# A minibinder at the helical surface of a TetR family protein

Our target was a protein from Weissella confusa containing the C-terminal domain of a TetR family transcriptional regulator. The site was a largely helical surface, rich in leucine, isoleucine and phenylalanine, with polar loops and scattered charges.

The target sequence, possibly one domain of the protein, was: MLVSNLVSYIDNHKHAFVVLTQSQNTDLFGRMIPIFIEKILLLEHLDRNNPTDYYGVTYSVTGTIGVVNQWLQGGAQTDKQVIIAILTTIFESY

The starting minibinder, 80 residues long, was: SWEEFEKEIEKVAKSALKKLKKEHEEKEEDDEEVEEVLRQPKEQISIIIQMAKALVRLAYPIFRKYRRKFGGGGGGKKSQ

The two are predicted to dock like this:
């Protein structure tokens, strides 16, 4: 459900996201990474000086963003149901 | 706060649209797909903010599950 809502939202607006992602100078998703890391550290009340927690948040953020970014870099050609299945499998594997 | 998160994402979205516009102007090409995106910048910013909110909400529980399984949160400490 959470994964499906996200992927479907991106797919419904994929024209804009593909344009923004394929531009070499925008770096939209890359610039969001530190914002996501800080948000999760705050939500969990974690100290960024604890390397296990800090790099764990980094792994989770960059992995999640990386799948979406790669899909859009390719022009969103992969069927959204495949992307939903991939992210759902990752989410449920833990 | 979520308001601060949204303000930070808004800054990134505005910067991304400015960079897209400069790139488009430098190429001096007719690209209706790019021009359509640039025509409604407030709409694009809103779309980006909503996507970012959904995406971070997905990354957060993945971190929680990762942390529990691989050593965060006081769960993975085998004293022996």
């Amino acid at each position: 459900m959470l994964v499906s809502n996200l992927v479907s939202y991106i797919d419904n607006h994929k024209h804009a996201f593909v344009v923004l992602t394929q531009s070499q100078n925008t770096d939209l998703f890359g610039r969001m990474i530190p914002i996501f890391i800080e948000k999760i550290l705050l939500l969990e009340h974690l100290d960024r000086n604890n390397p296990t927690d800090y790099y764990g948040v980094t792994y989770s953020v960059t992995g999640t963003i990386g799948v979406v970014n790669q899909w859009l870099q390719g022009g969103a050609q992969t069927d959204k149901q495949v992307i939903i299945a991939i992210l759902t499998t990752i989410f449920e594997s833990y | 706060s979520w308001e601060e998160f949204e303000k930070e994402i808004e800054k990134v979205a505005k910067s991304a649209l400015k960079k897209l516009k400069k790139e488009h102007e430098e190429k001096e090409e007719d690209d209706e797909e790019v021009e359509e995106v640039l025509r409604q910048p407030k709409e694009q910013i809103s779309i980006i903010i909503q996507m970012a909110k959904a995406l971070v909400r997905l990354a957060y529980p993945i971190f929680r599950k990762y942390r529990r399984k691989f050593g965060g949160g006081g769960g993975g400490k085998k004293s022996q």

The binder's third helix made most of the contact, with help from its first. In each trial, a script applied one or more replacements to the current lead, the best design so far. All structures and binding effects were computed, and none was tested experimentally.

## Contacts along the binder's helices

In trial 1, changing the binder's lysine 19 to glutamine, valine 37 to histidine and isoleucine 47 to leucine was predicted to be roughly binding-neutral. Gln19, in the first helix, removed a positive charge near target Arg31, while His37, in the second, lost contact with target Val19. In the third, Leu47 gave up target Phe17 but formed a backbone hydrogen bond to target Tyr9. Small gains and losses may have cancelled, and the starting design remained the lead.

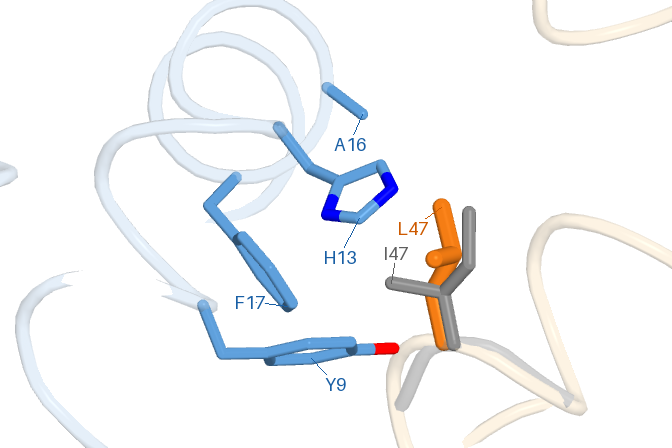
Isoleucine 47 to leucine, with the old side chain gray, the new one orange, and target Tyr9, His13, Ala16 and Phe17 blue. These views use one predicted model apiece and draw its polar contacts as dashes; the text counts only contacts that most of the models share.

Trial 2 changed glutamate 33 to asparagine, tyrosine 60 to phenylalanine and tyrosine 66 to phenylalanine, leaving the binder about as potent as the current lead in the prediction. Asn33, in the second helix, added a backbone hydrogen bond to target His15. On the third, Phe60 lost the hydrogen bond to target Glu44 but still lay against Ile40 and Leu43, and Phe66 stayed against target Gly56 and Tyr59. Both hydroxyls therefore seemed dispensable, though nothing was carried forward.

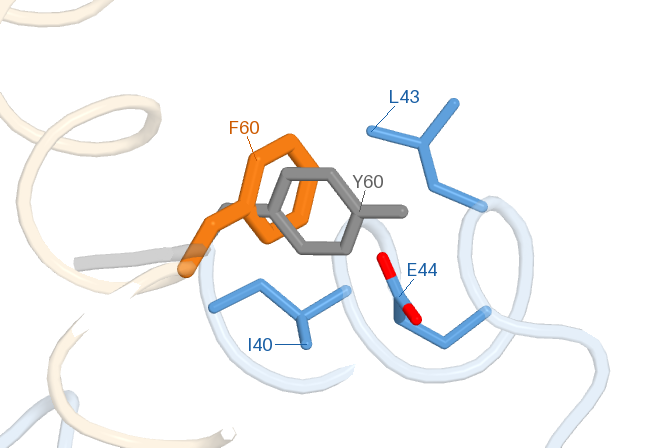
Tyrosine 60 to phenylalanine, beside target Ile40, Leu43 and Glu44.

Trial 3 combined isoleucine 9 to tryptophan, lysine 19 to glutamine and methionine 51 to isoleucine, and modelled binding was severely impaired. Trp9 reached more of the target, adding Leu28 and Phe36, while Gln19 lost target Thr26. Met51 had extended from the third helix among target Tyr9, Ile10, Phe17, Phe29 and Met32, whereas isoleucine touched only Phe17. A short, branched side chain probably could not follow methionine into that space, although the bulky tryptophan may also have disturbed the fit. The set was dropped.

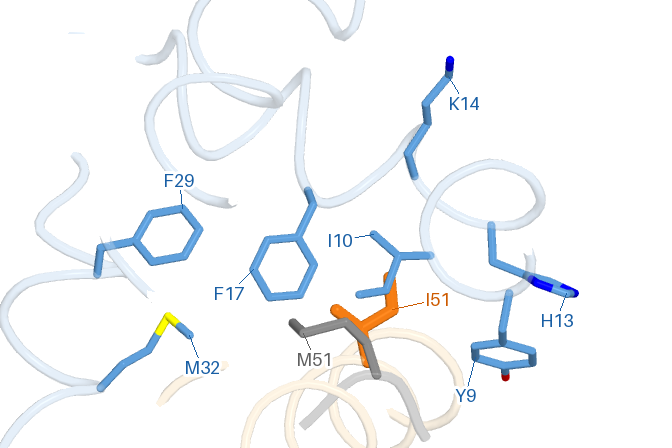
Methionine 51 to isoleucine, among target residues including Tyr9, Ile10, Phe17, Phe29 and Met32.

With serine 15 to arginine in trial 4, predicted binding persisted essentially unchanged, so serine stayed. It had hydrogen-bonded to target Arg31 from the first helix. Arginine instead bonded to the backbone of target Thr26 and lay against Arg31, where repulsion between like charges may have offset the added contact.

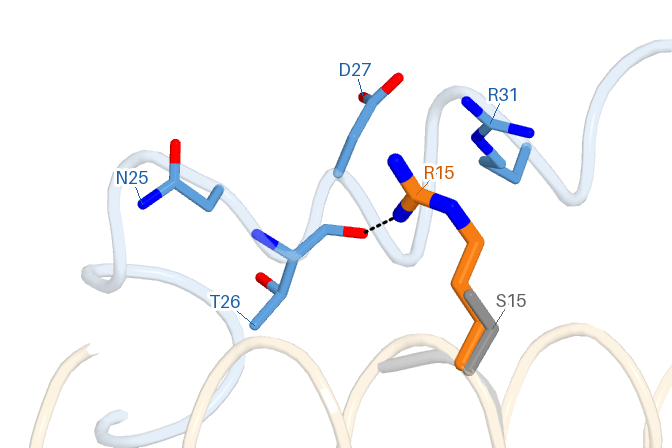
Serine 15 to arginine, near target Asn25, Thr26, Asp27 and Arg31.

## Around the target's Phe36

The trial 5 variant, with phenylalanine 5 to tryptophan, leucine 17 to glutamate and leucine 20 to tyrosine, was expected to bind about as strongly as the current lead. All three sat in the first helix. Trp5 retained target Ile35, Phe36 and Lys39 and added a hydrogen bond to the Ile35 backbone. Tyr20 extended to target Ser23 and Thr26, while position 17 went from marginal contact to none that lasted. Packing lost by binder Met51 and Leu55 may have balanced the additions, and the lead stood.

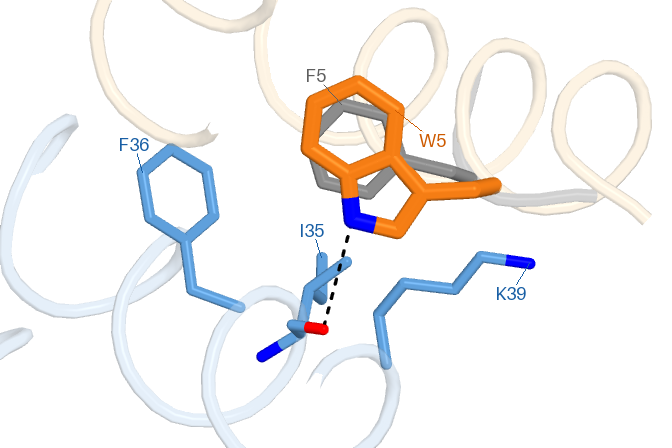
Phenylalanine 5 to tryptophan, with target Ile35, Phe36 and Lys39.

In trial 6, the alanine 52 to phenylalanine variant engaged the target more strongly in the model than the current lead did. From the third helix, alanine had reached only target Phe36. The ring now met Leu28, Phe29 and Met32 as well. Some neighboring contacts gave way, but filling this hydrophobic pocket apparently outweighed them. Since the replacement came alone, it earned the credit, and Phe52 was carried forward.

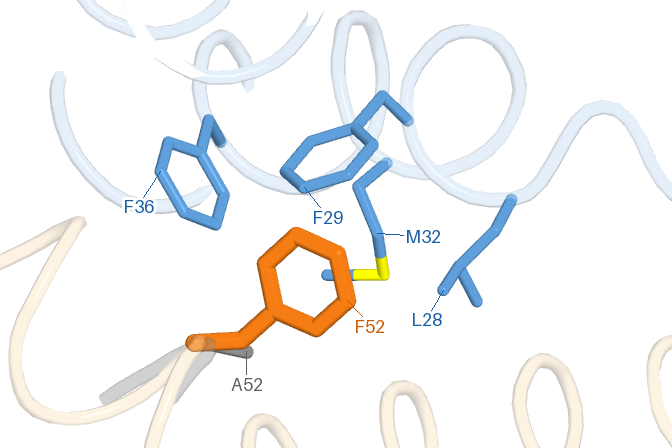
Alanine 52 to phenylalanine, among target Leu28, Phe29, Met32 and Phe36.

## Around the target's Glu44

In trial 7, serine 1 to glutamate, arginine 64 to aspartate and tyrosine 66 to isoleucine together were a large predicted loss for binding. Binder Arg64 had formed a salt bridge from the third helix to target Glu44. Aspartate, shorter and of the same charge as that partner, made no lasting contact. At the binder's tip, Glu1 lost the backbone hydrogen bond to target Lys39, while Ile66 kept target Tyr59 and Tyr94 but left Gly56. The charge reversal was a plausible cause, though not isolated, and all three were discarded.

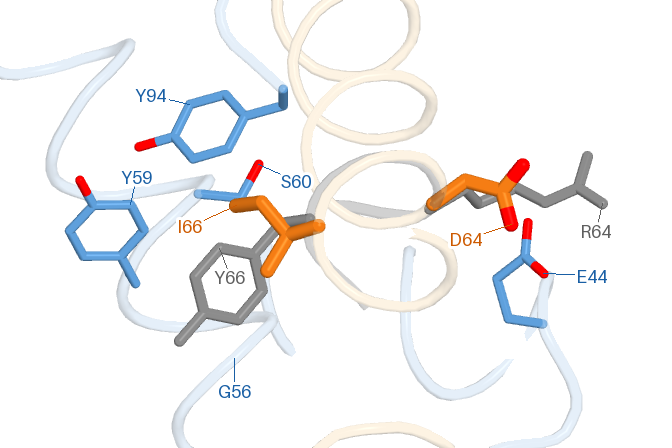
Tyrosine 66 to isoleucine and arginine 64 to aspartate, with target Glu44, Gly56, Tyr59, Ser60 and Tyr94.

Trial 8 changed glutamate 23 to serine, valine 37 to glutamine and tyrosine 60 to isoleucine, which was predicted to render the binder less potent than the current lead. Binder Ser23 lost the glutamate's hydrogen bond to target Ser23, and Gln37 lost target Val19. Ile60 retained target Ile40 but reached neither Leu43 nor Glu44. Because phenylalanine had been tolerated here, the ring's reach may have mattered, although the other replacements could share the blame. None was kept.

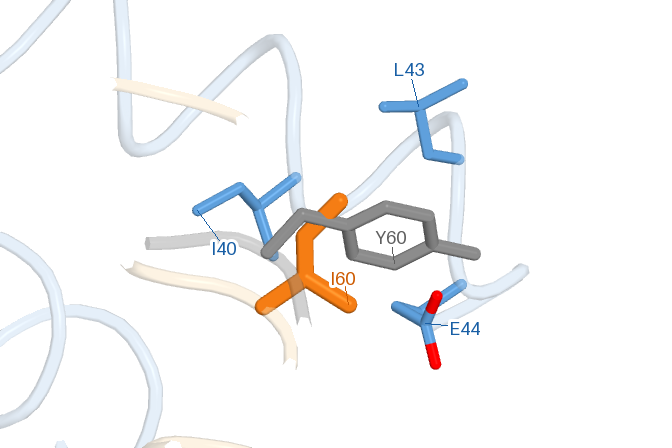
Tyrosine 60 to isoleucine, beside target Ile40, Leu43 and Glu44.

## The third helix and its tail

Trial 9 brought isoleucine 47 to tyrosine, glutamine 50 to glutamate and alanine 54 to leucine, and computed binding was improved. Tyr47 kept target His13 and Phe17 but left Tyr9, which Glu50 touched just as glutamine had. Ala54 had only grazed target Leu6, whereas leucine rested against both Leu6 and Tyr9. That added hydrophobic packing offered a likely explanation, but no variant tested it separately. All three entered the lead.

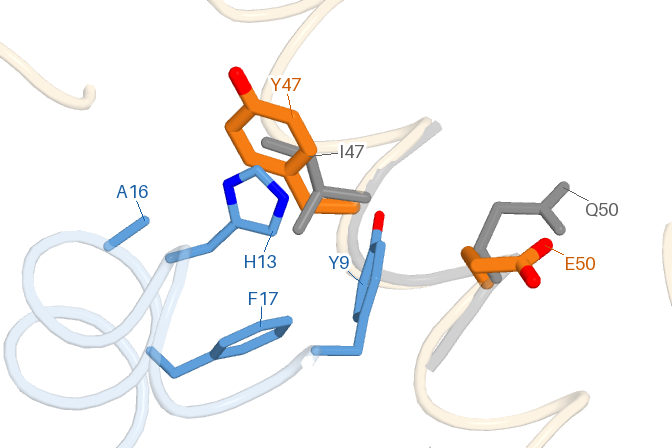
Isoleucine 47 to tyrosine and glutamine 50 to glutamate, with target Tyr9, His13, Ala16 and Phe17.

For trial 10, with glutamine 44 to threonine, valine 56 to alanine and arginine 64 to lysine, predicted binding deteriorated. Binder position 44 scarcely met the target in either form. Ala56 largely withdrew from target Phe36, and Lys64 failed to preserve the salt bridge with target Glu44, although binder Arg67 formed one. Positive charge alone may not have substituted for arginine's longer reach, or the lost valine packing may have been responsible. The lead was retained.

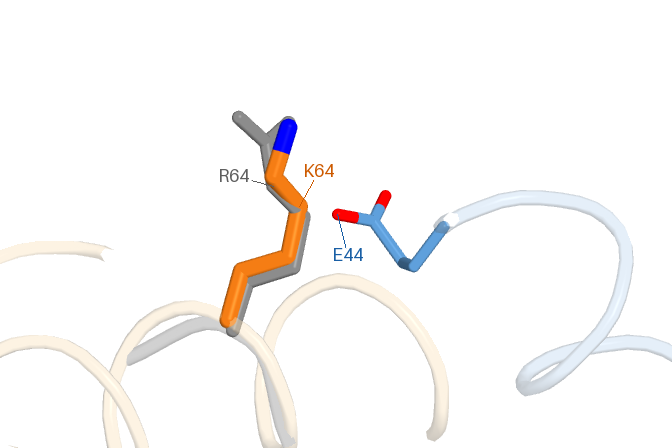
Arginine 64 to lysine, beside target Glu44.

The lysine 78 to leucine variant of trial 11 was expected to bind about as strongly as the current lead. Neither side chain, out in the binder's tail loop, held any stable contact with the target, and the replacement was not adopted in this trial.

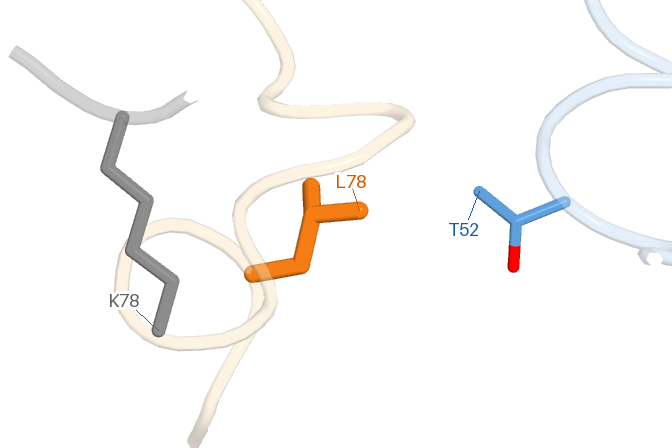
Lysine 78 to leucine, with the old binder laid onto the new pose and target Thr52 drawn.

In trial 12, the variant with proline 61 to alanine, glycine 71 to phenylalanine and lysine 78 to leucine was modelled as engaging the target more strongly than the current lead. Ala61 touched target Phe91 as proline had, while Phe71 made a new contact with target Thr52. Both replaced residues that are poor helix formers, so a more regular third helix may have helped. Leu78 still had no partner and had been neutral alone, which pointed toward one or both of the others. All three were carried forward.

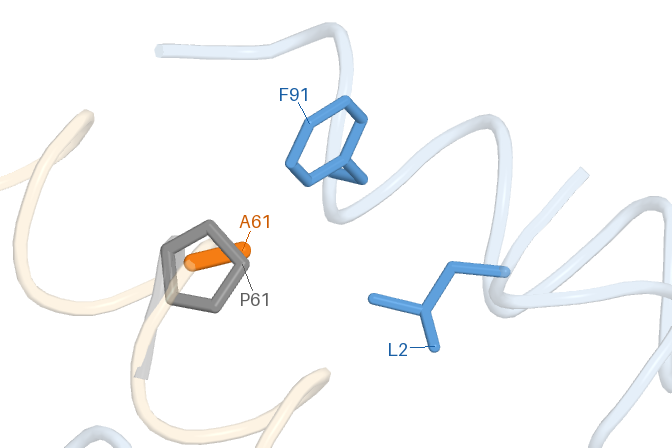
Proline 61 to alanine, with target Leu2 and Phe91.

## The hydrophobic center

In trial 13, serine 1 to threonine, phenylalanine 52 to leucine and leucine 58 to tryptophan amounted to a large loss in computed binding. Thr1 preserved the backbone hydrogen bond to target Lys39. Leu52 kept target Met32 and Phe36 but surrendered Leu28 and Phe29, undoing much of the packing gained in trial 6. Trp58 added target Leu6, Leu87 and Phe91 to its neighbors, yet wider contact did not rescue the design. An underfilled pocket, crowding by tryptophan, or both could have explained it, and the set was rejected.

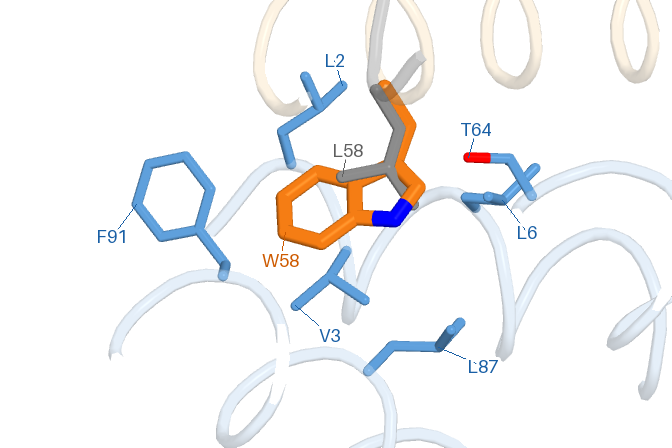
Leucine 58 to tryptophan, among target Leu2, Val3, Leu6, Thr64, Leu87 and Phe91.

Trial 14 changed isoleucine 9 to arginine, glutamate 50 to glutamine and leucine 55 to alanine, making the binder less potent than the current lead by prediction. Position 9 lost an already faint contact with target Met32, and Gln50 stayed against target Tyr9. Leu55 had spanned target Leu6, Phe29, Phe36 and Ile65, but alanine fell short of Phe29 and Ile65. It may have left a cavity, although a new charge near hydrophobic residues could also have hurt. The lead did not change.

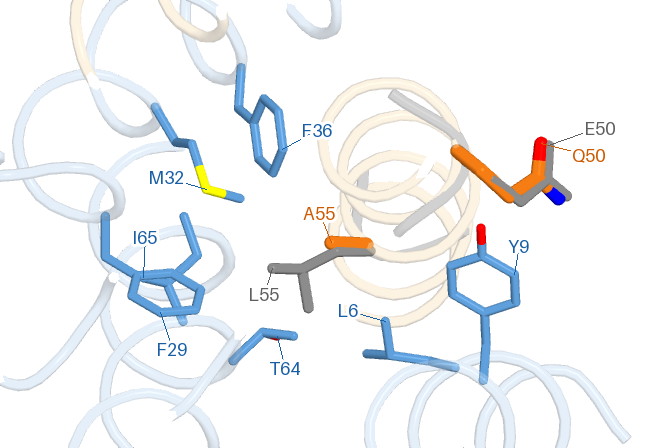
Leucine 55 to alanine and glutamate 50 to glutamine, with target residues including Leu6, Tyr9, Phe29, Phe36 and Ile65.

## The flanks of the site

With serine 15 to aspartate in trial 15, modelled binding was essentially unchanged. A salt bridge to target Arg31 took the place of serine's hydrogen bond, perhaps gaining little because water competed for the charges. Serine, arginine and aspartate had now all fared alike here, and serine remained.

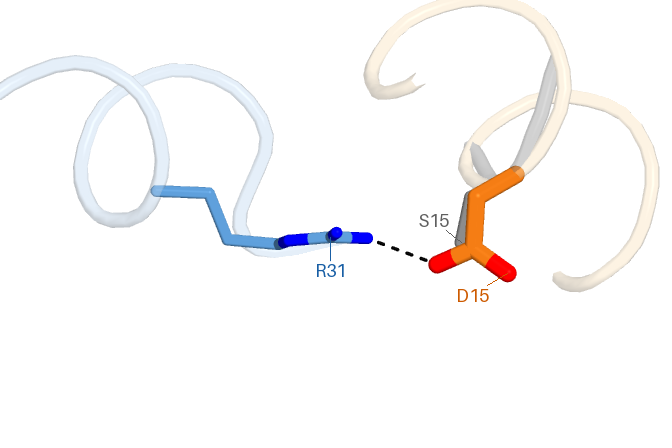
Serine 15 to aspartate, beside target Arg31.

For trial 16, with glutamate 33 to glutamine, serine 46 to methionine and tyrosine 47 to serine, predicted binding held about steady. Binder positions 33 and 46 only brushed the target before and after. Ser47 lost target Phe17, kept His13 and picked up Tyr9. The lead stayed, but the result suggested that the ring at 47 was not essential to the gain in trial 9.

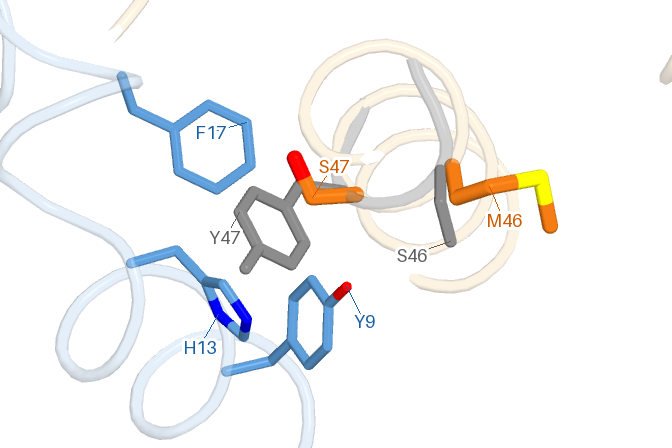
Tyrosine 47 to serine and serine 46 to methionine, with target Tyr9, His13 and Phe17.

The glutamate 8 to glutamine variant of trial 17 was predicted to bind about as strongly as the current lead. Both similarly sized side chains leaned from the first helix onto target Ile35, a contact that presumably needed no charge. Glutamate was kept.

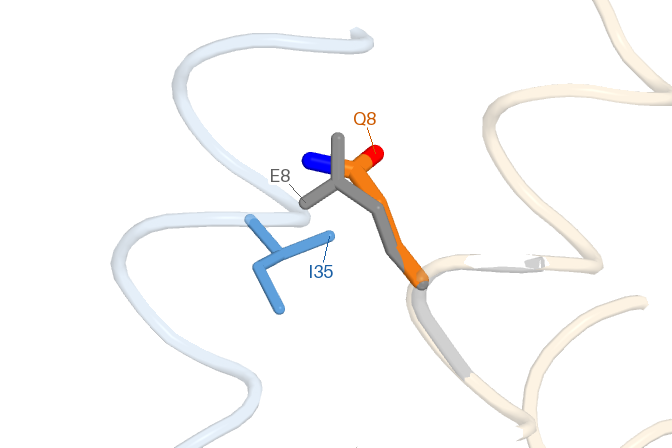
Glutamate 8 to glutamine, beside target Ile35.

## The whole interface

The best design overall came from trial 12. Its interface was confidently modelled, and it was predicted to bind far better than the start. It had acquired Tyr47, Glu50, Phe52, Leu54, Ala61, Phe71 and Leu78.

Its sequence was: SWEEFEKEIEKVAKSALKKLKKEHEEKEEDDEEVEEVLRQPKEQISYIIEMFKLLVRLAYAIFRKYRRKFFGGGGGKLSQ

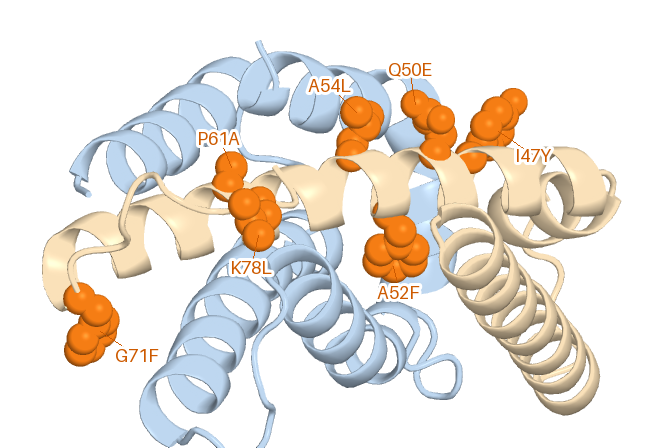
The final complex, with the target pale blue, the binder pale orange and side chains that differ from the start as orange spheres.

So what did this target want? The predictions favored a third helix whose hydrophobic side chains fitted closely around target Leu6, Phe29 and Phe36. The clearest evidence was for phenylalanine at binder position 52. Grouped replacements suggested flexible methionine at 51, leucines at 54, 55 and 58, and valine at 56. Farther along the binder, they favored an aromatic ring at 60, arginine at 64 facing target Glu44, and alanine at 61 with phenylalanine at 71 in place of proline and glycine.

The first helix supported this with an aromatic residue at 5, while binder positions 8, 15, 33, 47 and 78 tolerated the alternatives tried. The designs that fared worse in the predictions shortened central hydrophobic side chains, gave up the ring at 60 or the arginine at 64, or put tryptophan or arginine at 9 or tryptophan at 58. Those were the choices to avoid, bearing in mind that each had been tried only alongside other replacements.